# Designing a minibinder against a Ruminobacter 3'-5' exonuclease

This site asks a binder to cover nonpolar and aromatic side chains that lie among lysines, glutamates and histidines, many of them on loops. Burying the nonpolar surface can drive association, but charged groups lose water in the process and need suitable partners. The target is a 3'-5' exonuclease from an unclassified Ruminobacter, possibly one domain of the full protein.

Target sequence: MGLGERVVKSDYVFVDTETTGLNHESDEILSVSVIDDEGICLFHSLIKPQRITEWGEAEKVNGISSEMVEHAPTFESVKAHLRDVFKNREVVIYNAAFDTVFLGETLTESKAVRCCMQAFTDFMQEWSEKHQTMKWFKLVDAVAEVNPDFSFKAHDSLEDCRATREVWDFLMTVPEIREKYSRE

Starting binder: QFFFFFEDEEWLERQLQFLRRQAEDYIDDLREVDPDLSEETVEKLERDFDDFMDDFDAVRDAYFDNER

A model of the two together, with the target as the first chain:
């Protein structure tokens, strides 16, 4: 390799979490995955929750059982590493409002947090007559639009990162969207 | 508790709308894999989500210094 004068960190990372449920006060992270803009995995771990001991409903969706996380690190034990991974990077999350609550202070030194779903919604500009607002799209539907041959296992944090990257990479080829989501 | 990574109020309001519909989608996904899903469980999930949204409302108010 040895071709550059220095090694420069990629500016983009893609992050996804799986959780025990929807309540940020009582629910906890079960999995975190981070990839860079080249698709290289920077972090991938199951997480052992510290308070909650069962999450039957979420397990049906994400497939993460209590046995799978029995010997996993706690979120507190990985926070410093995650903070370093996010530092000075643009952090892309499919639905940023959800995951940022669980990731919390690990994001404080990031350059920016970007919502891929919102950028995709701005690209599609479809109206939902049912909801009387702009139509939002599930990750699986957004990926199908930008790369119909891409397949992934939904609700797996690493595969969801890869799917998010597929959508974001396409969106950054669209001048109007790139300008709107890279002006900082 | 929340970190502000969003740059304007209109964007945050759209994110809150997406989050509300995400809860509906999560419940729909769950009904697909568990046809015996009880209404009690759905109500608990809706309460958990409402609690989540209340915290976002508080953050929005503090960030934008709104007078209600």

The 68-residue binder has an N-terminal loop and two helices joined by another loop. Each trial makes one or more replacements in the parent, the best design up to that point. All structures here are computed, and calculation rather than measurement decides whether a replacement strengthens binding, weakens it or leaves it alone.

## The end of helix 1, the N-terminal loop and the Phe98 patch

Trial 1, V33T, is disfavored by the calculation. In the parent, Val33 lies near the end of helix 1 against the target's Lys60. Threonine is similar in size but trades a methyl for a hydroxyl, which may suit both the helix and the lysine's hydrocarbon stem less well. The variant cannot be placed reliably on the target, so this remains an inference.

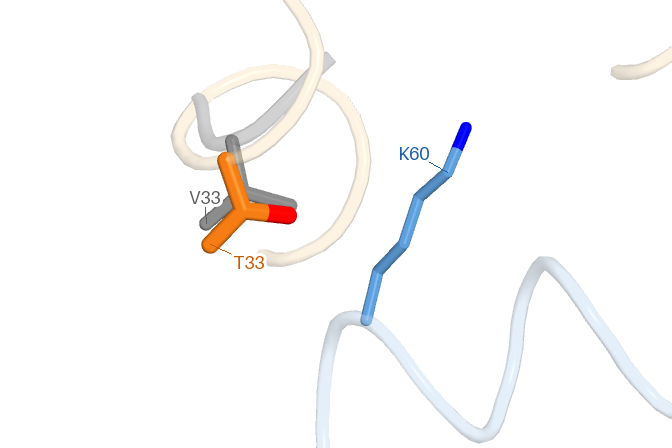
V33T beside the target's Lys60, with the old side chain in gray, the new one in orange and target residues in blue. In every panel, a dashed line is a polar contact in that particular model; the text goes by what most predictions agree on, which may be fewer bonds.

In trial 2, F6Y+L19K+Q22I, the modelled interaction gets weaker. The parent's Phe6 has no consistent partner, while on helix 1 Leu19 rests on the target's Ala97 and Phe98, and Gln22 hydrogen-bonds to its Asn95. A charge on that nonpolar patch could be costly, and isoleucine has no side-chain hydrogen bond to offer. With the new binding arrangement uncertain, no single replacement can be blamed.

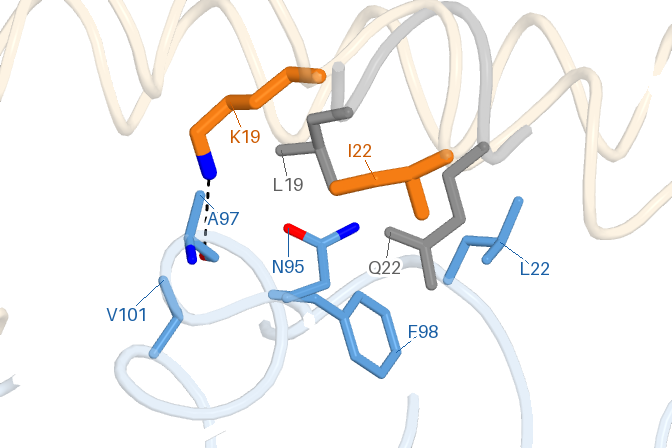
Q22I and L19K near the target's Leu22, Asn95, Ala97, Phe98 and Val101.

Trial 3 makes F5Y, and predicted binding is about the same. Phe5, in the binder's N-terminal loop, touches the target's Leu107 and Val113; tyrosine keeps only Val113. Elsewhere, the binder's Glu7 gains a salt bridge to the target's Arg114. These shifts may offset each other, and the parent stays.

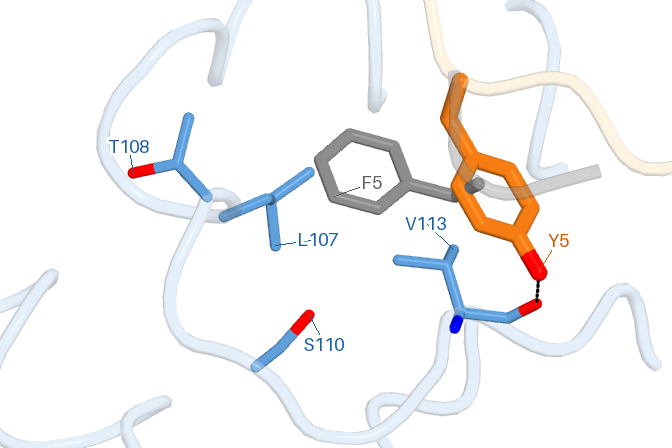
F5Y with the target's Leu107, Thr108, Ser110 and Val113.

Q22Y, in trial 4, is expected neither to help nor to hurt. The binder gives up its hydrogen bond to Asn95 and lays a ring against the target's Leu22, Asn95 and Phe98, while its Phe49 loses touch with that leucine. Packing can apparently stand in for the polar contact, but with no net gain the replacement is dropped.

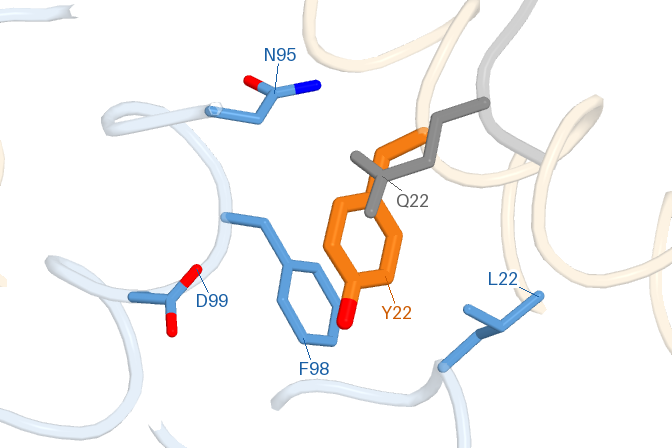
Q22Y among the target's Leu22, Asn95, Phe98 and Asp99.

Trial 5, L19Y, performs on a par with the parent in silico. Like leucine, tyrosine covers the target's Ala97 and Phe98, and it adds a hydrogen bond to the backbone of the target's Leu22. That bond may only repay the cost of taking the hydroxyl out of water. Leu19 is retained.

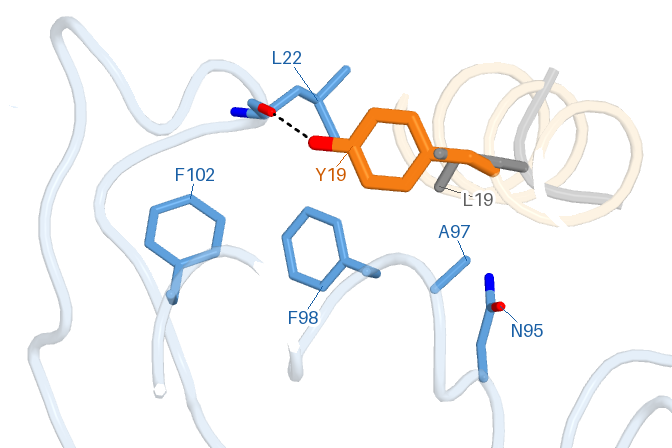
L19Y with the target's Leu22, Asn95, Ala97, Phe98 and Phe102.

## Around the target's Lys60 and Lys138

Trial 6 introduces D34L, which is expected to hurt. Asp34, in the loop between the binder's helices, lies against the target's Lys60 and forms a salt bridge with it. The model gives no dependable placement for the variant, but leucine cannot pair with a charge, so the lost salt bridge is a likely cause.

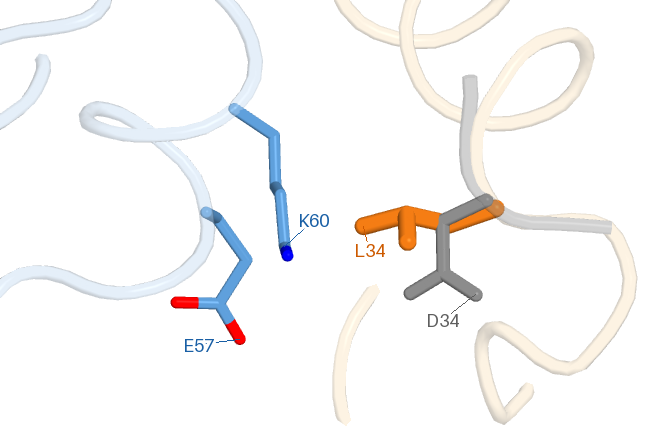
D34L near the target's Glu57 and Lys60.

The combination in trial 7, D29W+D48Y+F52N, underperforms in silico. The parent's Asp29, on helix 1, forms a salt bridge with the target's Lys138. On helix 2, Phe52 covers the target's His24 and Val101, and Asp48 sits close to a like charge, the target's Asp27. Relieving that repulsion may not make up for losing an ion pair and an aromatic ring, though the variant's position is too uncertain to tell.

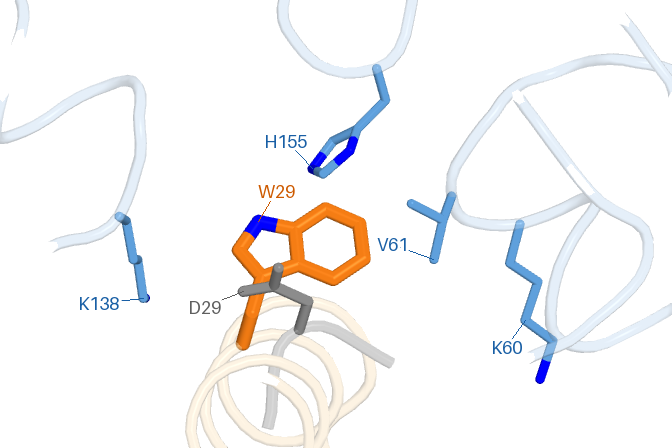
D29W with the target's Lys60, Val61, Lys138 and His155.

Trial 8, D25S, is favored by the calculation. Asp25, on helix 1, lies against the target's Trp136 and Lys138 without forming a salt bridge; serine touches only Lys138. The binder's Asp29 gains contact with the target's His155, while Phe5 leaves the target's Leu107 and Val113. A small neutral residue may spare the cost of partly burying a carboxylate and let the helix settle differently. This design becomes the parent.

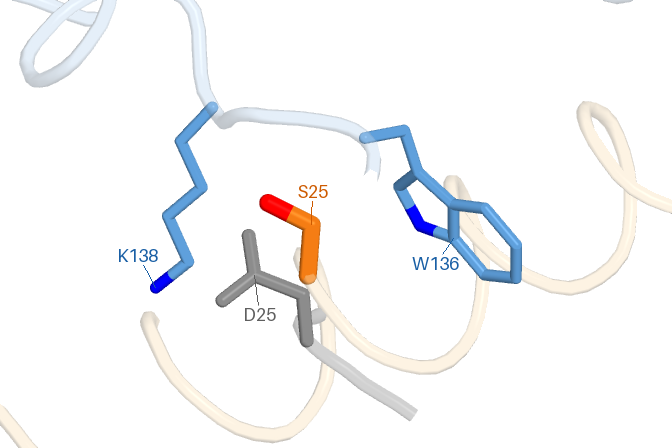
D25S beside the target's Trp136 and Lys138.

With F3L+F18Y+E24N in trial 9, the modelled interaction gets much weaker. In this parent, Phe3 has no stable partner and Glu24 hydrogen-bonds to the target's His131. Phe18, on helix 1, nestles among the target's Cys115, Met117, Gln118 and Trp136, with its backbone bonded to Asn95. A hydroxyl might fit that setting poorly, and the shorter Asn24 might miss the histidine. No well-defined complex emerges to separate these possibilities.

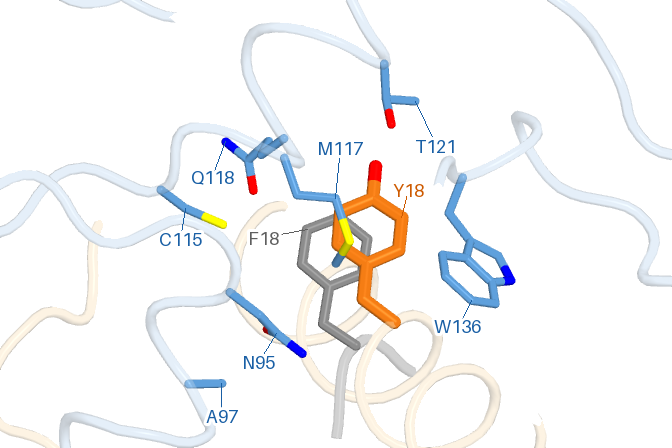
F18Y among the target's Asn95, Cys115, Met117, Gln118 and Trp136.

Trial 10, L37N, is strongly disfavored by the calculation. Leu37, in the binder's connecting loop, only grazes the target's Glu57, and the variant has no trustworthy placement, so the contacts do not explain the size of the loss. The leucine may help hold the binder's own loop and helices in shape.

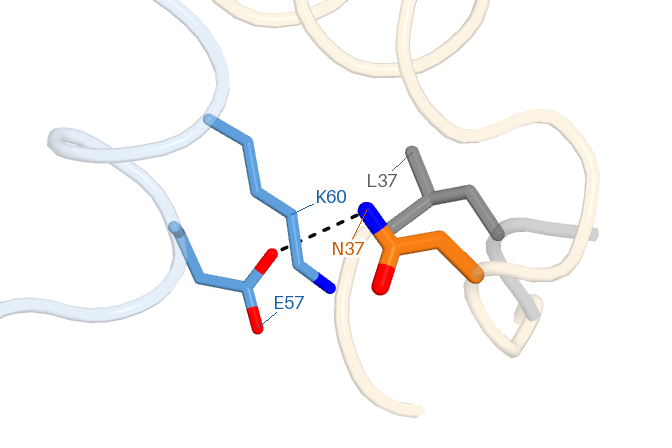
L37N near the target's Glu57 and Lys60.

## The Trp136 face and its neighbors

Trial 11 combines Q1N+L19F+E24A and is expected to hurt badly. The parent's Gln1 just brushes the target's His24, Leu19 covers its Ala97 and Phe98, and Glu24 bonds to its His131. How the variant sits is unresolved. Since tyrosine is tolerated at position 19 in an earlier parent, ring size alone is a poor explanation. Both this trial and trial 9 remove Glu24, which casts suspicion on the lost hydrogen bond without isolating it.

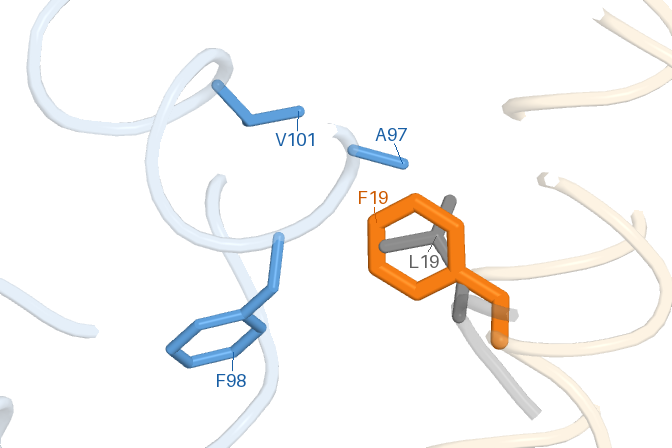
L19F with the target's Ala97, Phe98 and Val101.

R21F, in trial 12, far outperforms the parent in silico. Arg21, on helix 1, lies against the target's Trp136, whereas phenylalanine reaches Met117, Trp136, Phe137 and Lys138. The ring probably buries this largely nonpolar surface better, and it also removes a positive charge from the vicinity of Lys138. The binder's Gln17 gains contact with Trp136, and its Arg14 largely withdraws from the target's Gln118. Phe21 is carried forward with Ser25.

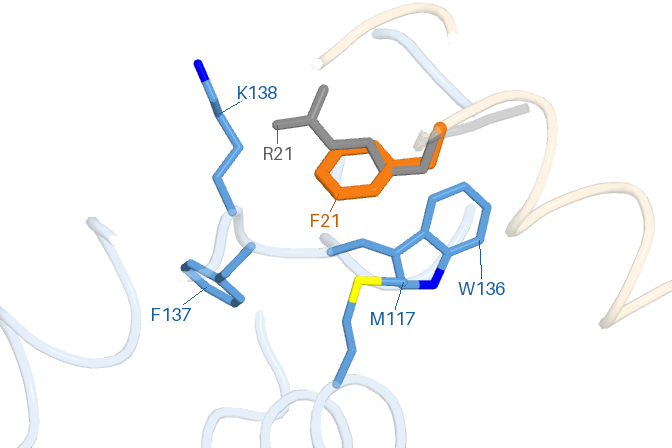
R21F with the target's Met117, Trp136, Phe137 and Lys138.

Trial 13, D28E, leaves the modelled interaction essentially unchanged. Asp28, on helix 1, hardly reaches the target's Lys138, and the longer glutamate forms a salt bridge with it. That lysine already pairs with the binder's Asp29, which may be why another acid adds little. The parent keeps Asp28.

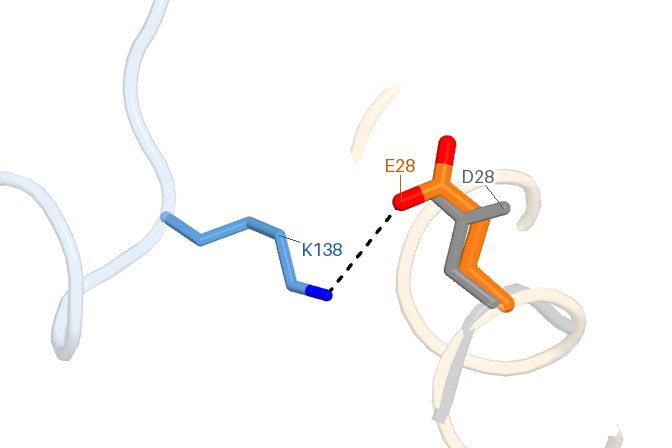
D28E beside the target's Lys138.

## Helix 2 and the target's Leu22 to His24 loop

Trial 14, E24R+L37F+F52I, is disfavored by the calculation. The binder's Arg24 only skims the target's His131, where glutamate makes a hydrogen bond, and Phe37 loses leucine's marginal contact with the target's Glu57. Ile52 touches the target's Leu22 and Asn23, in place of phenylalanine's Asn23 and His24. The binder's Lys44 gains a salt bridge to Glu57, but its Asp29, Leu30 and Phe49 lose packing on His155, Lys60 and Leu22, respectively. These scattered losses suggest a poorer fit that cannot be assigned to one replacement.

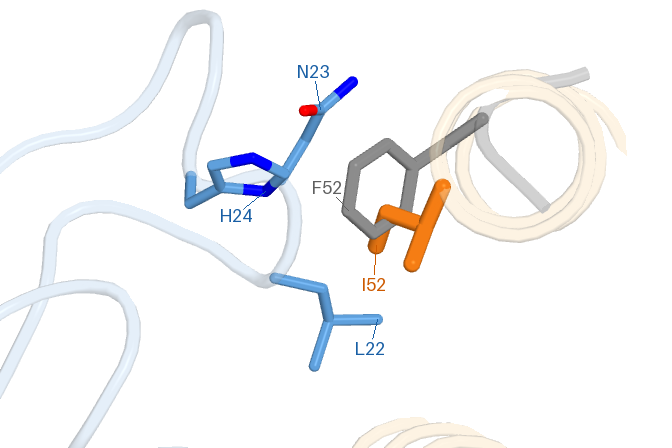
F52I against the target's Leu22, Asn23 and His24.

In trial 15, R14L+Q22K+F52M, the modelled interaction gets stronger. On helix 1, Leu14 packs against the target's Gln118, which arginine scarcely reaches. Lys22 keeps glutamine's contact with the target's Phe98, presumably through its hydrocarbon stem, but loses the hydrogen bond to Asn95. Met52 preserves the contacts with the target's Asn23 and His24, and the binder's Asp48 gains a backbone hydrogen bond to Asn23. Closer packing at position 14 and methionine's flexibility may each contribute, but neither is tested alone. All three replacements enter the parent.

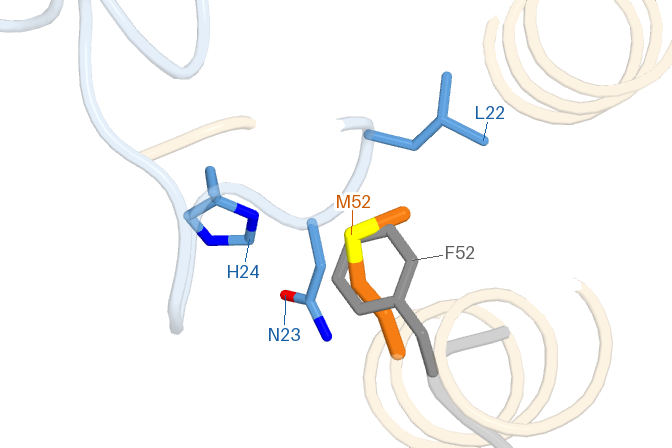
F52M against the target's Leu22, Asn23 and His24.

Trial 16, F18V+D29M+D48N, markedly underperforms in silico. The binder's Val18 keeps the backbone bond to Asn95 and touches the target's Asn95, Ala97, Met117 and Trp136, but no longer Cys115 or Gln118. Met29 lies against the target's Val61 and His155, giving up aspartate's salt bridge to Lys138 and hydrogen bond to His155. Asn48 keeps its backbone bond to the target's Asn23, packs against it and adds a hydrogen bond to Ser26.

Elsewhere, the binder's Gln17 gains contacts with Thr133 and Trp136 and its Asp28 pairs with Lys138, while its Leu14 and Tyr26 lose Gln118 and Ala58. The new contacts probably cannot repay the loss of both the Phe18 ring and the Asp29 carboxylate, though the share of each is unknown.

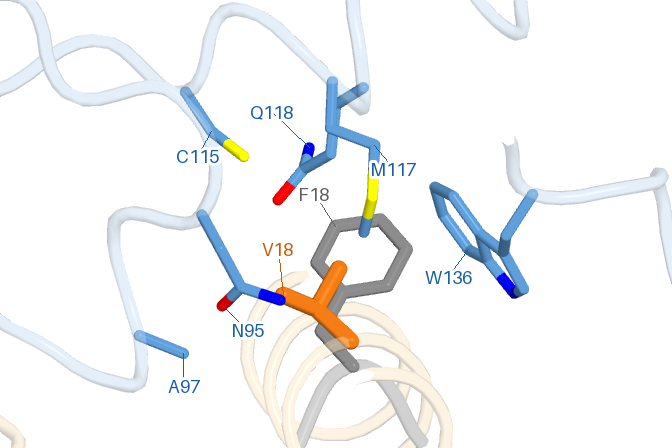
F18V among the target's Asn95, Ala97, Cys115, Met117, Gln118 and Trp136.

## What the target wants from a binder

The best design comes from trial 15 and carries R14L+R21F+Q22K+D25S+F52M. Its complex is modelled with confidence, and its predicted binding is far stronger than that of the starting binder.

Final binder: QFFFFFEDEEWLELQLQFLRFKAESYIDDLREVDPDLSEETVEKLERDFDDMMDDFDAVRDAYFDNER

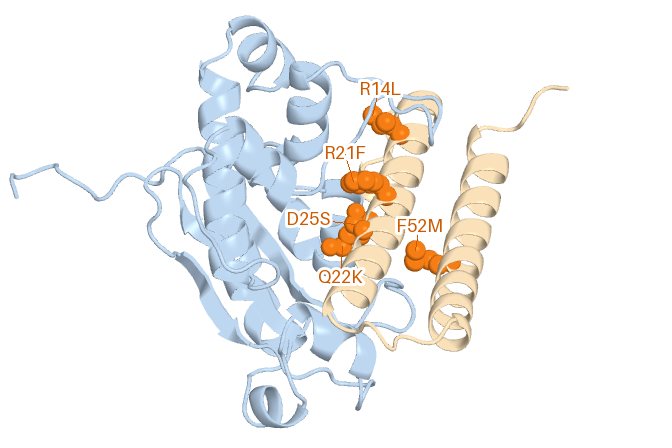
The whole final complex, with the target in pale blue, the binder in pale orange and side chains that differ from the start as orange spheres.

The predictions favor a helix 1 that lays aromatic and nonpolar side chains across the site. The clearest case is phenylalanine at binder position 21, against the target's Met117, Trp136, Phe137 and Lys138, with a small neutral serine nearby at 25. Phe18 and Leu14 cover the target's Gln118 region, although neither is tested alone. Position 19 accepts leucine or tyrosine over Ala97 and Phe98, and position 22 accommodates glutamine, tyrosine or, in combination, lysine. On helix 2, Phe49 and Met52 cover the target's Leu22 to His24 loop.

Around this packing, the predictions favor keeping the binder's Asp34 and Val33 against the target's Lys60. With evidence only from combined replacements, they also support Asp29 at the target's Lys138 and His155, and Glu24 at its His131. They argue against stripping out these acids, shrinking Phe18, or putting threonine at 33 or asparagine at 37, even though Leu37 hardly meets the target. An extra hydrogen bond or salt bridge, as with Tyr19 or Glu28, brings no predicted gain by itself.